# Designing a minibinder against PilT

The target is twitching motility protein PilT from Myxococcia, possibly a single domain of it.

Target sequence: MRLLLDTHAALWAVSEPDALSVSAREAIVGAEEIRLSVVSPWELVIKSALGKLVLHRTVEDIWRELEREFAAQTLAVTLAHVLEVGRLAPHHGDPFDRLLIAQARVEGLTMVTRDRVFADYGVVVVRA

Starting binder: GLLRAVQRLAGELAALAAAGRHAEISDERLDALRALLRRLERRVERRRDDDSDEAREEREVFRITQRFYAFLRIDARRAKERARRQ

Folding the sequences together gives this model.
Amino acid sequence: MRLLLDTHAALWAVSEPDALSVSAREAIVGAEEIRLSVVSPWELVIKSALGKLVLHRTVEDIWRELEREFAAQTLAVTLAHVLEVGRLAPHHGDPFDRLLIAQARVEGLTMVTRDRVFADYGVVVVRA
Amino acid sequence: GLLRAVQRLAGELAALAAAGRHAEISDERLDALRALLRRLERRVERRRDDDSDEAREEREVFRITQRFYAFLRIDARRAKERARRQ
Repeated sequence: MRLLLDTHAALWAVSEPDALSVSAREAIVGAEEIRLSVVSPWELVIKSALGKLVLHRTVEDIWRELEREFAAQTLAVTLAHVLEVGRLAPHHGDPFDRLLIAQARVEGLTMVTRDRVFADYGVVVVRA
Repeated sequence: GLLRAVQRLAGELAALAAAGRHAEISDERLDALRALLRRLERRVERRRDDDSDEAREEREVFRITQRFYAFLRIDARRAKERARRQ
């Protein structure tokens, strides 16, 4: 399975793995490929700066641990990803989620998430 | 060899984890597994262009065991912290 972790699943993997479902943990351990969108650290930086999220570690330290310990690879945003956002039905307003959905669709990645709305866009989901 | 040593120690720790006995996983055993994984990582890197079944198996064992170790280290730490508060 080639996985894309949403922001929360990535945080849980390095801080609180027992919050992940058994299925999500098994998928992460056995995955052929784990991708992490640059959208996720961007979301963390913004929400932390706005006081909407408390982090006990820097975003940089979190991301370096994910890459090192899980052999996760960062996924940059491309023009194809951005254009795909425009093709998404307007059921969901969160711009971070919309871009993650678009990346999963373009790259053919299975999303690890607790949010059921991702499946509404035809993305294969492993529930976190 | 190295691959079997990795698999044997990881299997022992997996059995403790499956039994819910995370607090019993000593830091010494976690460090031993980490050391074996570092050695396997170096071998996997040297053989990254090797297409043999053996090299492919080594890469797969390393990938899976490294991620298992990553979760196990955190689970064991958190279990020991909970035990100390009691």

All structures and binding effects described here are predicted by computation, not measured.

## The patch around the target's Pro17 and Phe70

Q: Should I expect the binder substitutions Arg63 to Lys, Phe71 to Tyr and Ile74 to Phe to boost binding?

A: No, expect a large decline. Tyr71 loses the target's Ala13, Leu20 and Ile28, Phe74 loses its Val14, and Lys63 moves its hydrogen bond from the target's Ala31 backbone to Glu32. The binder shifts, perhaps because this nonpolar patch cannot accommodate the extra bulk.

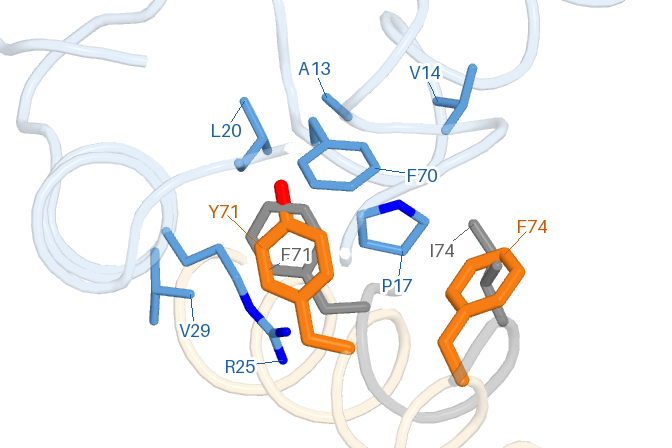
Phe71 to Tyr and Ile74 to Phe near target Pro17 and Phe70, with old side chains gray, new ones orange and target residues blue. In every panel, a dashed line is a polar contact in that particular model; the discussion ignores those that don't recur across predictions.

Q: Is Ile64 to Val, Phe71 to Leu and Ile74 to Val a gain, a loss or neutral?

A: A predicted gain, and this candidate becomes the incumbent. Leu71 touches fewer target residues but keeps Ala13, Pro17 and Phe70. Val74 keeps the target's Pro17 and trades Val14 for Ser15, while position 64 remains peripheral. Smaller side chains may seat the helix better, since the binder's Asp75 now reaches the target's Pro17 and Asp18 backbone.

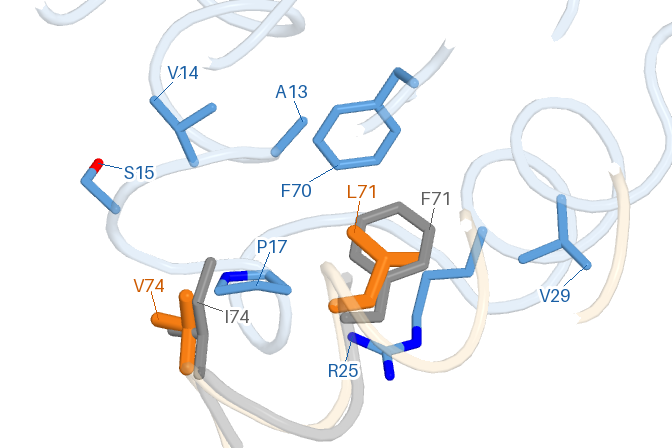
Phe71 to Leu and Ile74 to Val near target Ala13, Ser15, Pro17 and Phe70.

## The backbone around the target's Ile28 and Ala31

Q: Should Val64 to Ile, Gln66 to Arg and Arg67 to Asn bind worse than the incumbent?

A: No, about the same is predicted, so the incumbent stays. Arg66 exchanges a hydrogen bond to the target's Glu69 for packing against its Phe70 and Ala71. Arg67 bonds to the target backbone at Ile28, Ala31 and Phe70, whereas the shorter Asn bonds at Ile28 and Val29. Ile64 hardly engages, and the trades seem to cancel.

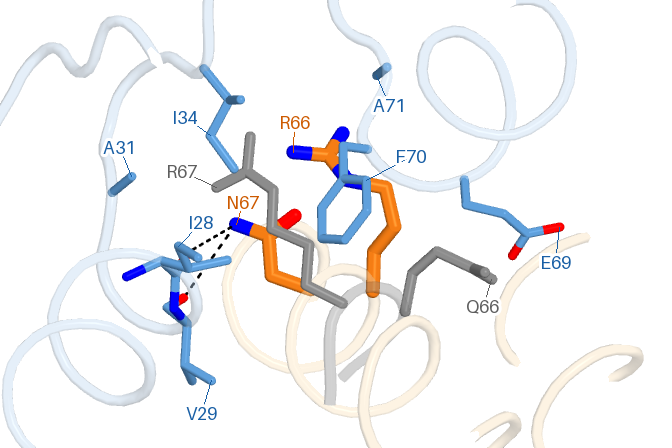
Arg67 to Asn and Gln66 to Arg near target Ile28, Val29 and Phe70.

Q: Would you keep or drop Arg47 to Lys, Val64 to Ile and Arg67 to Asn?

A: Drop it; predicted binding suffers badly, with no reliable placement. The binder's Arg47 has no lasting target contact to lose. Asn67 may need Arg66 beside it, though Lys47 confounds the comparison.

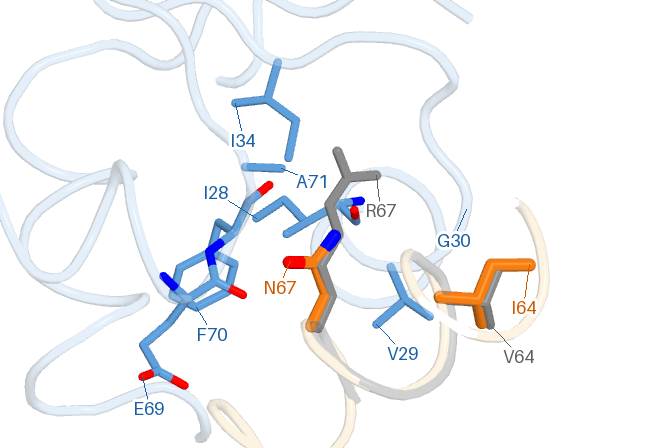
Arg67 to Asn and Val64 to Ile, overlaid on the incumbent's pose near target Ile28 and Val29.

Q: Does Arg63 to Tyr, Val64 to Ile and Arg73 to Tyr improve binding, or is it a liability?

A: It is a serious predicted liability. Tyr63 rests on the target's Ala71 instead of bonding to its Ala31 backbone, and uncharged Tyr73 forfeits the salt bridge to its Glu65. Ile64 adds little, and the binder's Arg67 loses a backbone bond too.

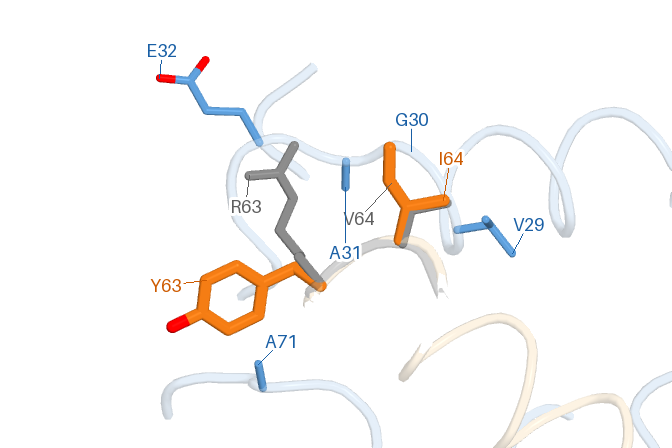
Arg63 to Tyr and Val64 to Ile near target Val29, Ala31 and Ala71.

## The helix face and its charged rim

Q: Is binding better after Tyr69 to Glu, Ala70 to Asp and Leu71 to Phe?

A: No, it is predicted to be far worse, with no dependable pose. The binder's Ala70 sits against the target's Phe70, so Asp may bury a charge there. Both new acids could also repel the target's Glu69.

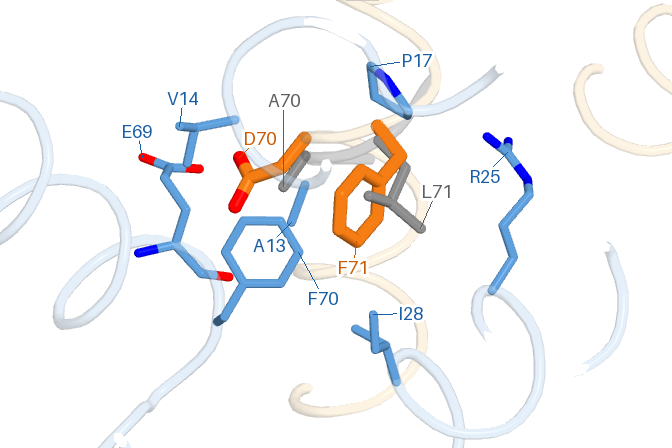
Leu71 to Phe and Ala70 to Asp, overlaid on the incumbent's pose near target Pro17, Glu69 and Phe70.

Q: Should I expect a boost from Arg63 to Lys, Asp75 to Glu and Arg78 to Tyr?

A: No, expect a steep decline. Glu75 pairs with the target's Arg25 but leaves its Pro17 and Asp18. Tyr78 bonds to the target's Ser15 backbone in place of salt bridges to Glu16 and Asp18, and Lys63 loses the bond to its Ala31. The new contacts apparently cannot compensate.

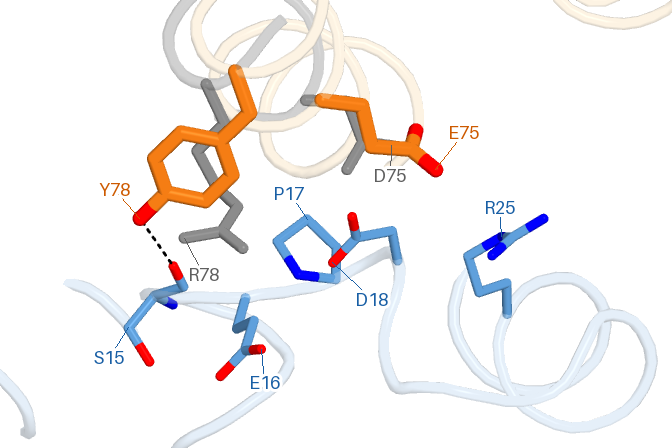
Asp75 to Glu and Arg78 to Tyr near target Glu16, Asp18 and Arg25.

Q: Label Arg67 to Asn, Leu71 to Phe and Arg78 to Glu: gain, loss or neutral?

A: A large predicted loss. Phe71 regains its broad packing and Asn67 still bonds to the target backbone, but the binder's Asp75 loses its hold. Glu78 disengages, plausibly repelled by the target's Glu16 and Asp18.

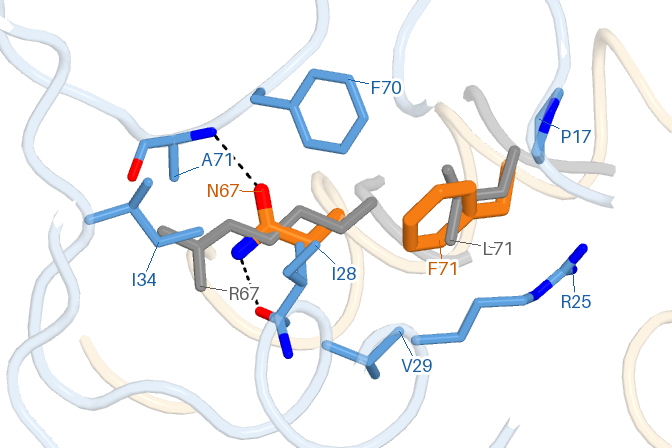
Arg67 to Asn and Leu71 to Phe near target Pro17, Ile28 and Phe70.

Q: Should Arg63 to Phe, Phe68 to Tyr and Arg82 to Glu bind worse than the incumbent?

A: Yes, worse is predicted. Tyr68 packs against the target's Val29, which Phe only grazes, but Phe63 cannot bond to its Ala31 and lies on its Ala71 instead. Glu82 gives up a salt bridge to the target's Asp18, and the binder's Arg78 loses that partner as well.

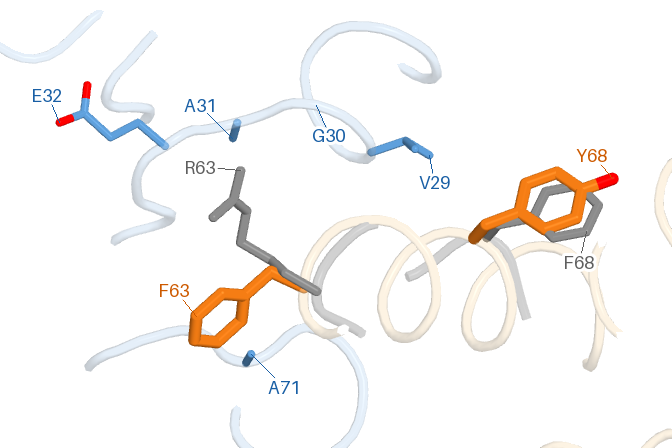
Arg63 to Phe and Phe68 to Tyr near target Val29, Ala31 and Ala71.

## The middle of the binder's third helix

Q: Would you keep or drop Gln66 to Asn, Leu71 to Tyr and Val74 to Pro?

A: Drop it; predicted binding falls sharply and no clear pose emerges. Proline may distort the helix where it meets the target's Pro17. Tyr brings a hydroxyl to a nonpolar patch, and Asn may fall short of the target's Glu69.

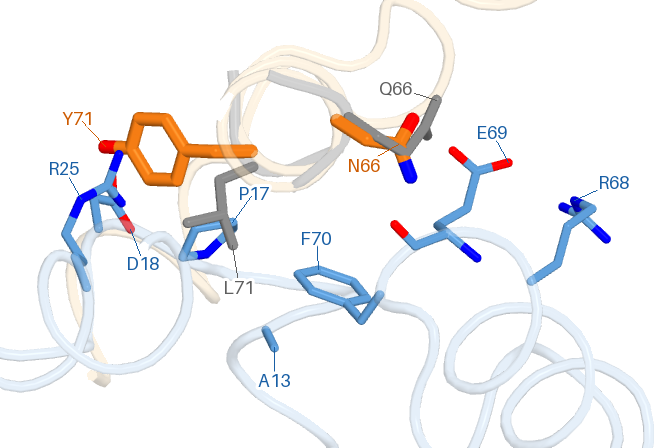
Leu71 to Tyr and Gln66 to Asn, overlaid on the incumbent's pose near target Pro17 and Glu69.

Q: Is Arg63 to Lys, Arg67 to Gln and Tyr69 to Lys an improvement or a liability?

A: A major predicted liability, leaving the placement uncertain. Both arginines donate hydrogen bonds to the target backbone, and their replacements may not reproduce that geometry. The binder's Tyr69 has little contact to lose.

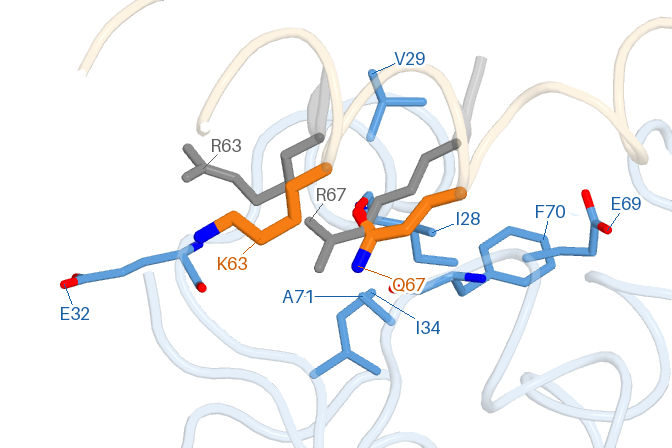
Arg67 to Gln and Arg63 to Lys, overlaid on the incumbent's pose near target Ile28, Glu32 and Phe70.

Q: Is binding better after Val64 to Thr, Arg67 to Trp and Phe68 to Tyr?

A: No, it is modelled as far worse. The binder docks differently, with Trp67 by the target's His8 and Leu11, and Thr64 and Tyr68 by its Leu53. A bulky indole probably cannot replace arginine's backbone bonds.

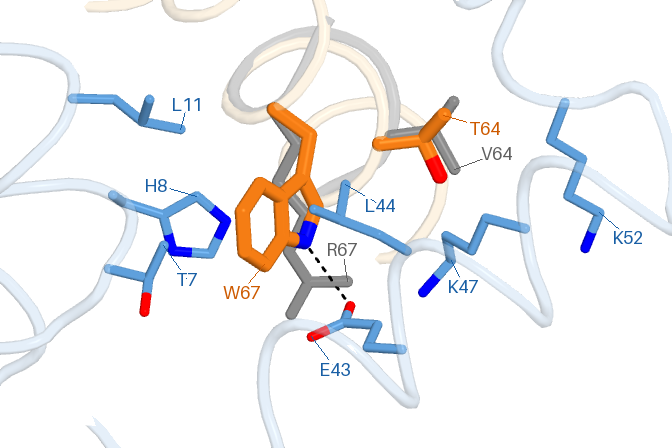
Arg67 to Trp and Val64 to Thr near target His8, Leu11 and Lys52, with the incumbent overlaid on the candidate's pose.

Q: Should I expect Gln66 to His, Arg67 to Val and Leu71 to Trp to boost binding?

A: No, expect a large decline. The pose changes again, putting His66 on the target's His8, and Val67 and Trp71 on its Ile62. Valine's side chain cannot hydrogen-bond, and Trp may overfill the leucine's site.

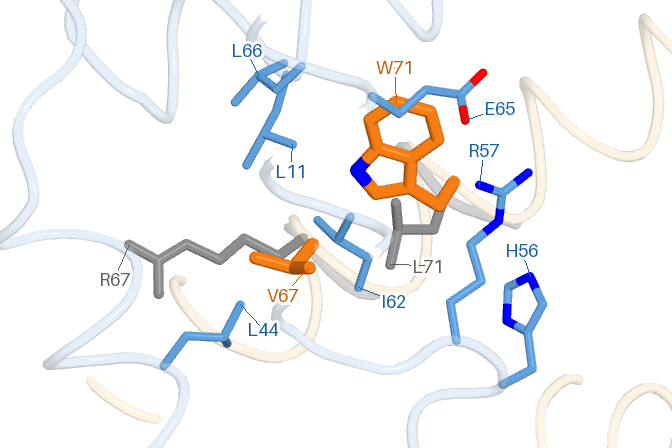
Arg67 to Val and Leu71 to Trp near target Leu11, Leu44 and Ile62, with the incumbent overlaid on the candidate's pose.

Q: Label Arg63 to Glu, Gln66 to Phe and Leu71 to Met: gain, loss or neutral?

A: A heavy predicted loss, without a trustworthy pose. Glu63 and Phe66 remove the donors that bond to the target's Ala31 and Glu69. Met71 remains nonpolar, and its effect cannot be separated.

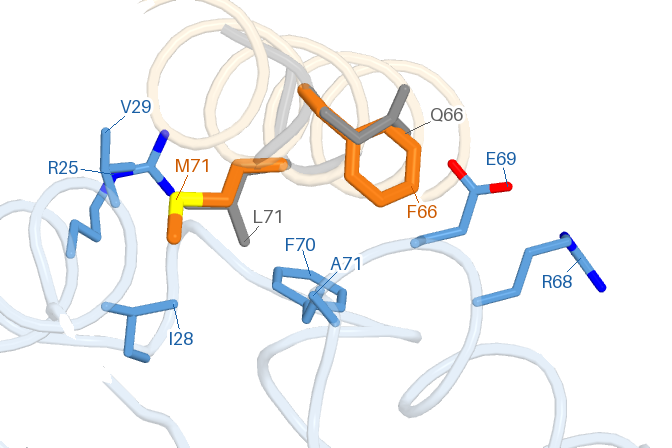
Leu71 to Met and Gln66 to Phe, overlaid on the incumbent's pose near target Ile28, Glu69 and Phe70.

Q: Should Gln66 to Glu, Arg67 to Leu and Asp75 to Phe bind worse than the incumbent?

A: Yes, far worse in the prediction, which finds no settled pose. Leu67 and Phe75 lack the polar groups that bond to the target backbone, and Glu66 may repel the target's Glu69.

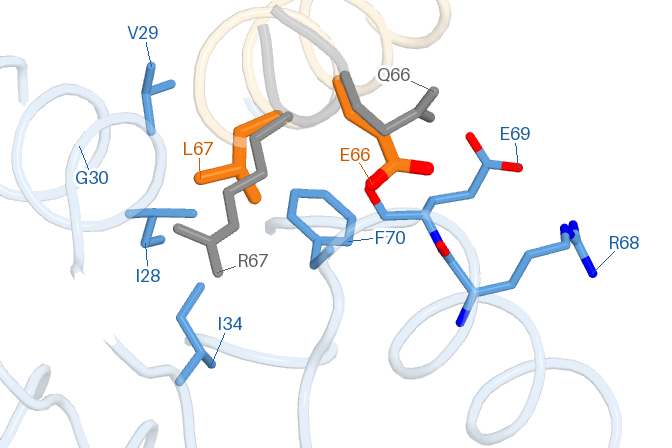
Arg67 to Leu and Gln66 to Glu, overlaid on the incumbent's pose near target Ile28, Glu69 and Phe70.

Q: Would you keep or drop Gln66 to Lys, Arg67 to Val and Asp75 to Glu?

A: Drop it; predicted binding is much weaker and the pose unresolved. Lys66 and Glu75 stay polar, so the likeliest cause is Val67 giving up the bonds to the target backbone.

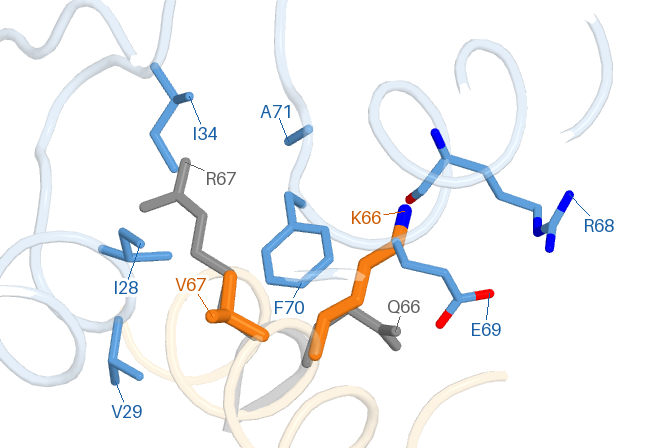
Arg67 to Val and Gln66 to Lys, overlaid on the incumbent's pose near target Ile28, Glu69 and Phe70.

## The two ends of the contact stripe

Q: Is Arg73 to Lys, Val74 to Ser and Arg78 to Met an improvement or a liability?

A: A severe predicted liability, with no convincing placement. Lys73 retains its charge, but Ser74 offers less nonpolar surface to the target's Pro17, and Met78 cannot form salt bridges with its Glu16 and Asp18.

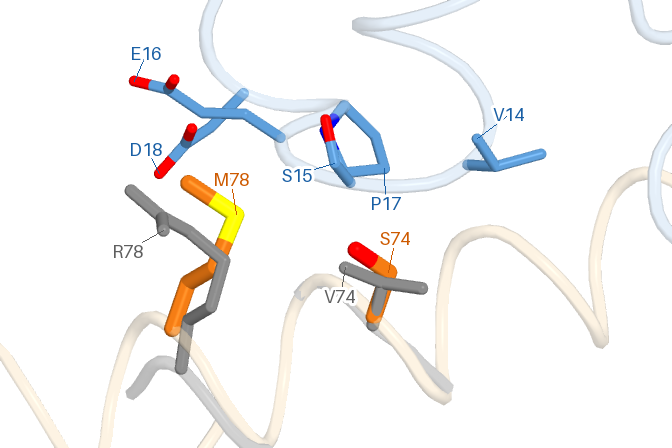
Arg78 to Met and Val74 to Ser, overlaid on the incumbent's pose near target Glu16, Pro17 and Asp18.

Q: Is binding better after Val64 to Thr, Gln66 to Arg and Arg67 to Asn?

A: Better, yes, as predicted, and this becomes the incumbent. Arg66 packs on the target's Phe70 and Ala71, Asn67 bonds to its Ile28 and Val29 backbone, and Thr64 now packs on its Val29. The binder's Arg73 adds a salt bridge to the target's Glu69. The earlier neutral candidate differs only in having Ile64, so Thr makes the difference in this setting, perhaps by fitting the patch's edge more closely.

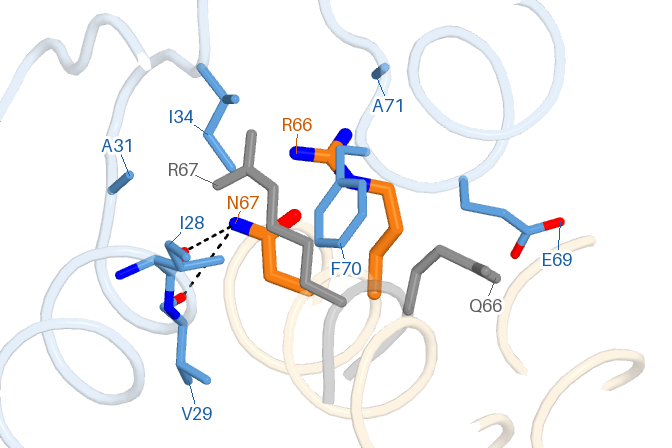
Arg67 to Asn and Gln66 to Arg near target Ile28, Val29, Phe70 and Ala71.

Q: Should I expect a boost from Arg34 to Gln, Arg66 to His and Leu71 to Phe?

A: No, expect a steep decline and no reliable pose. Gln34, on the binder's second helix, removes a salt bridge to the target's Glu69. His66 may lack the reach to cover the target's Phe70 and Ala71, and Phe71 may crowd the site.

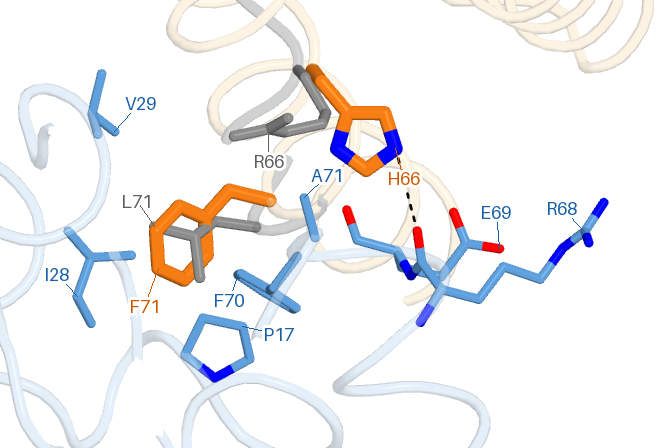
Leu71 to Phe and Arg66 to His, overlaid on the incumbent's pose near target Pro17, Phe70 and Ala71.

## The whole interface

The best design carries Thr64, Arg66, Asn67, Leu71 and Val74. It has a confidently modelled interface and is predicted to bind far better than the start.

Final binder: GLLRAVQRLAGELAALAAAGRHAEISDERLDALRALLRRLERRVERRRDDDSDEAREEREVFRTTRNFYALLRVDARRAKERARRQ

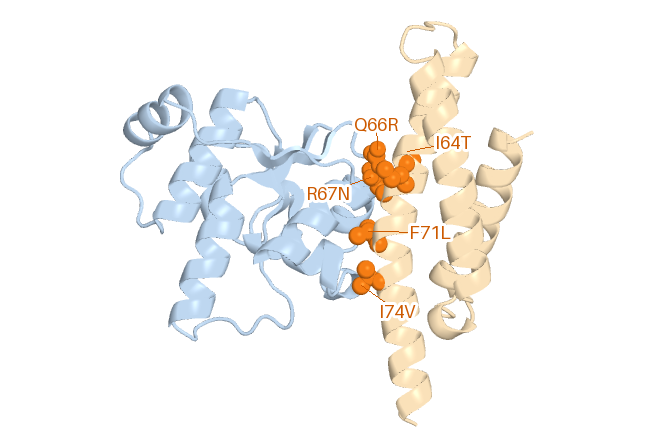
The final complex, with the target pale blue, the binder pale orange and side chains that differ from the start as orange spheres.

Because substitutions come in groups, most individual preferences are inferences. The predictions favor compact nonpolar residues at the binder's center, with Ala70, Leu71 and Val74 covering the target's Phe70, Ala13 and Pro17. Position 67 needs a donor for the target backbone around Ile28: either Arg, or Asn accompanied by Arg66 and preferably Thr64.

Around the rim, they favor the binder's Arg63 bonding to the target's Ala31, Arg34 and Arg73 facing its Glu69 and Glu65, and Arg78 facing its Glu16 and Asp18. The binder's Asp75 is worth keeping for the target's Arg25 and Asp18 backbone, despite the nearby like charge. The predictions argue against nonpolar residues at binder position 67, aromatics at 71 or 74, proline in the contact helix, and acids in place of the rim arginines.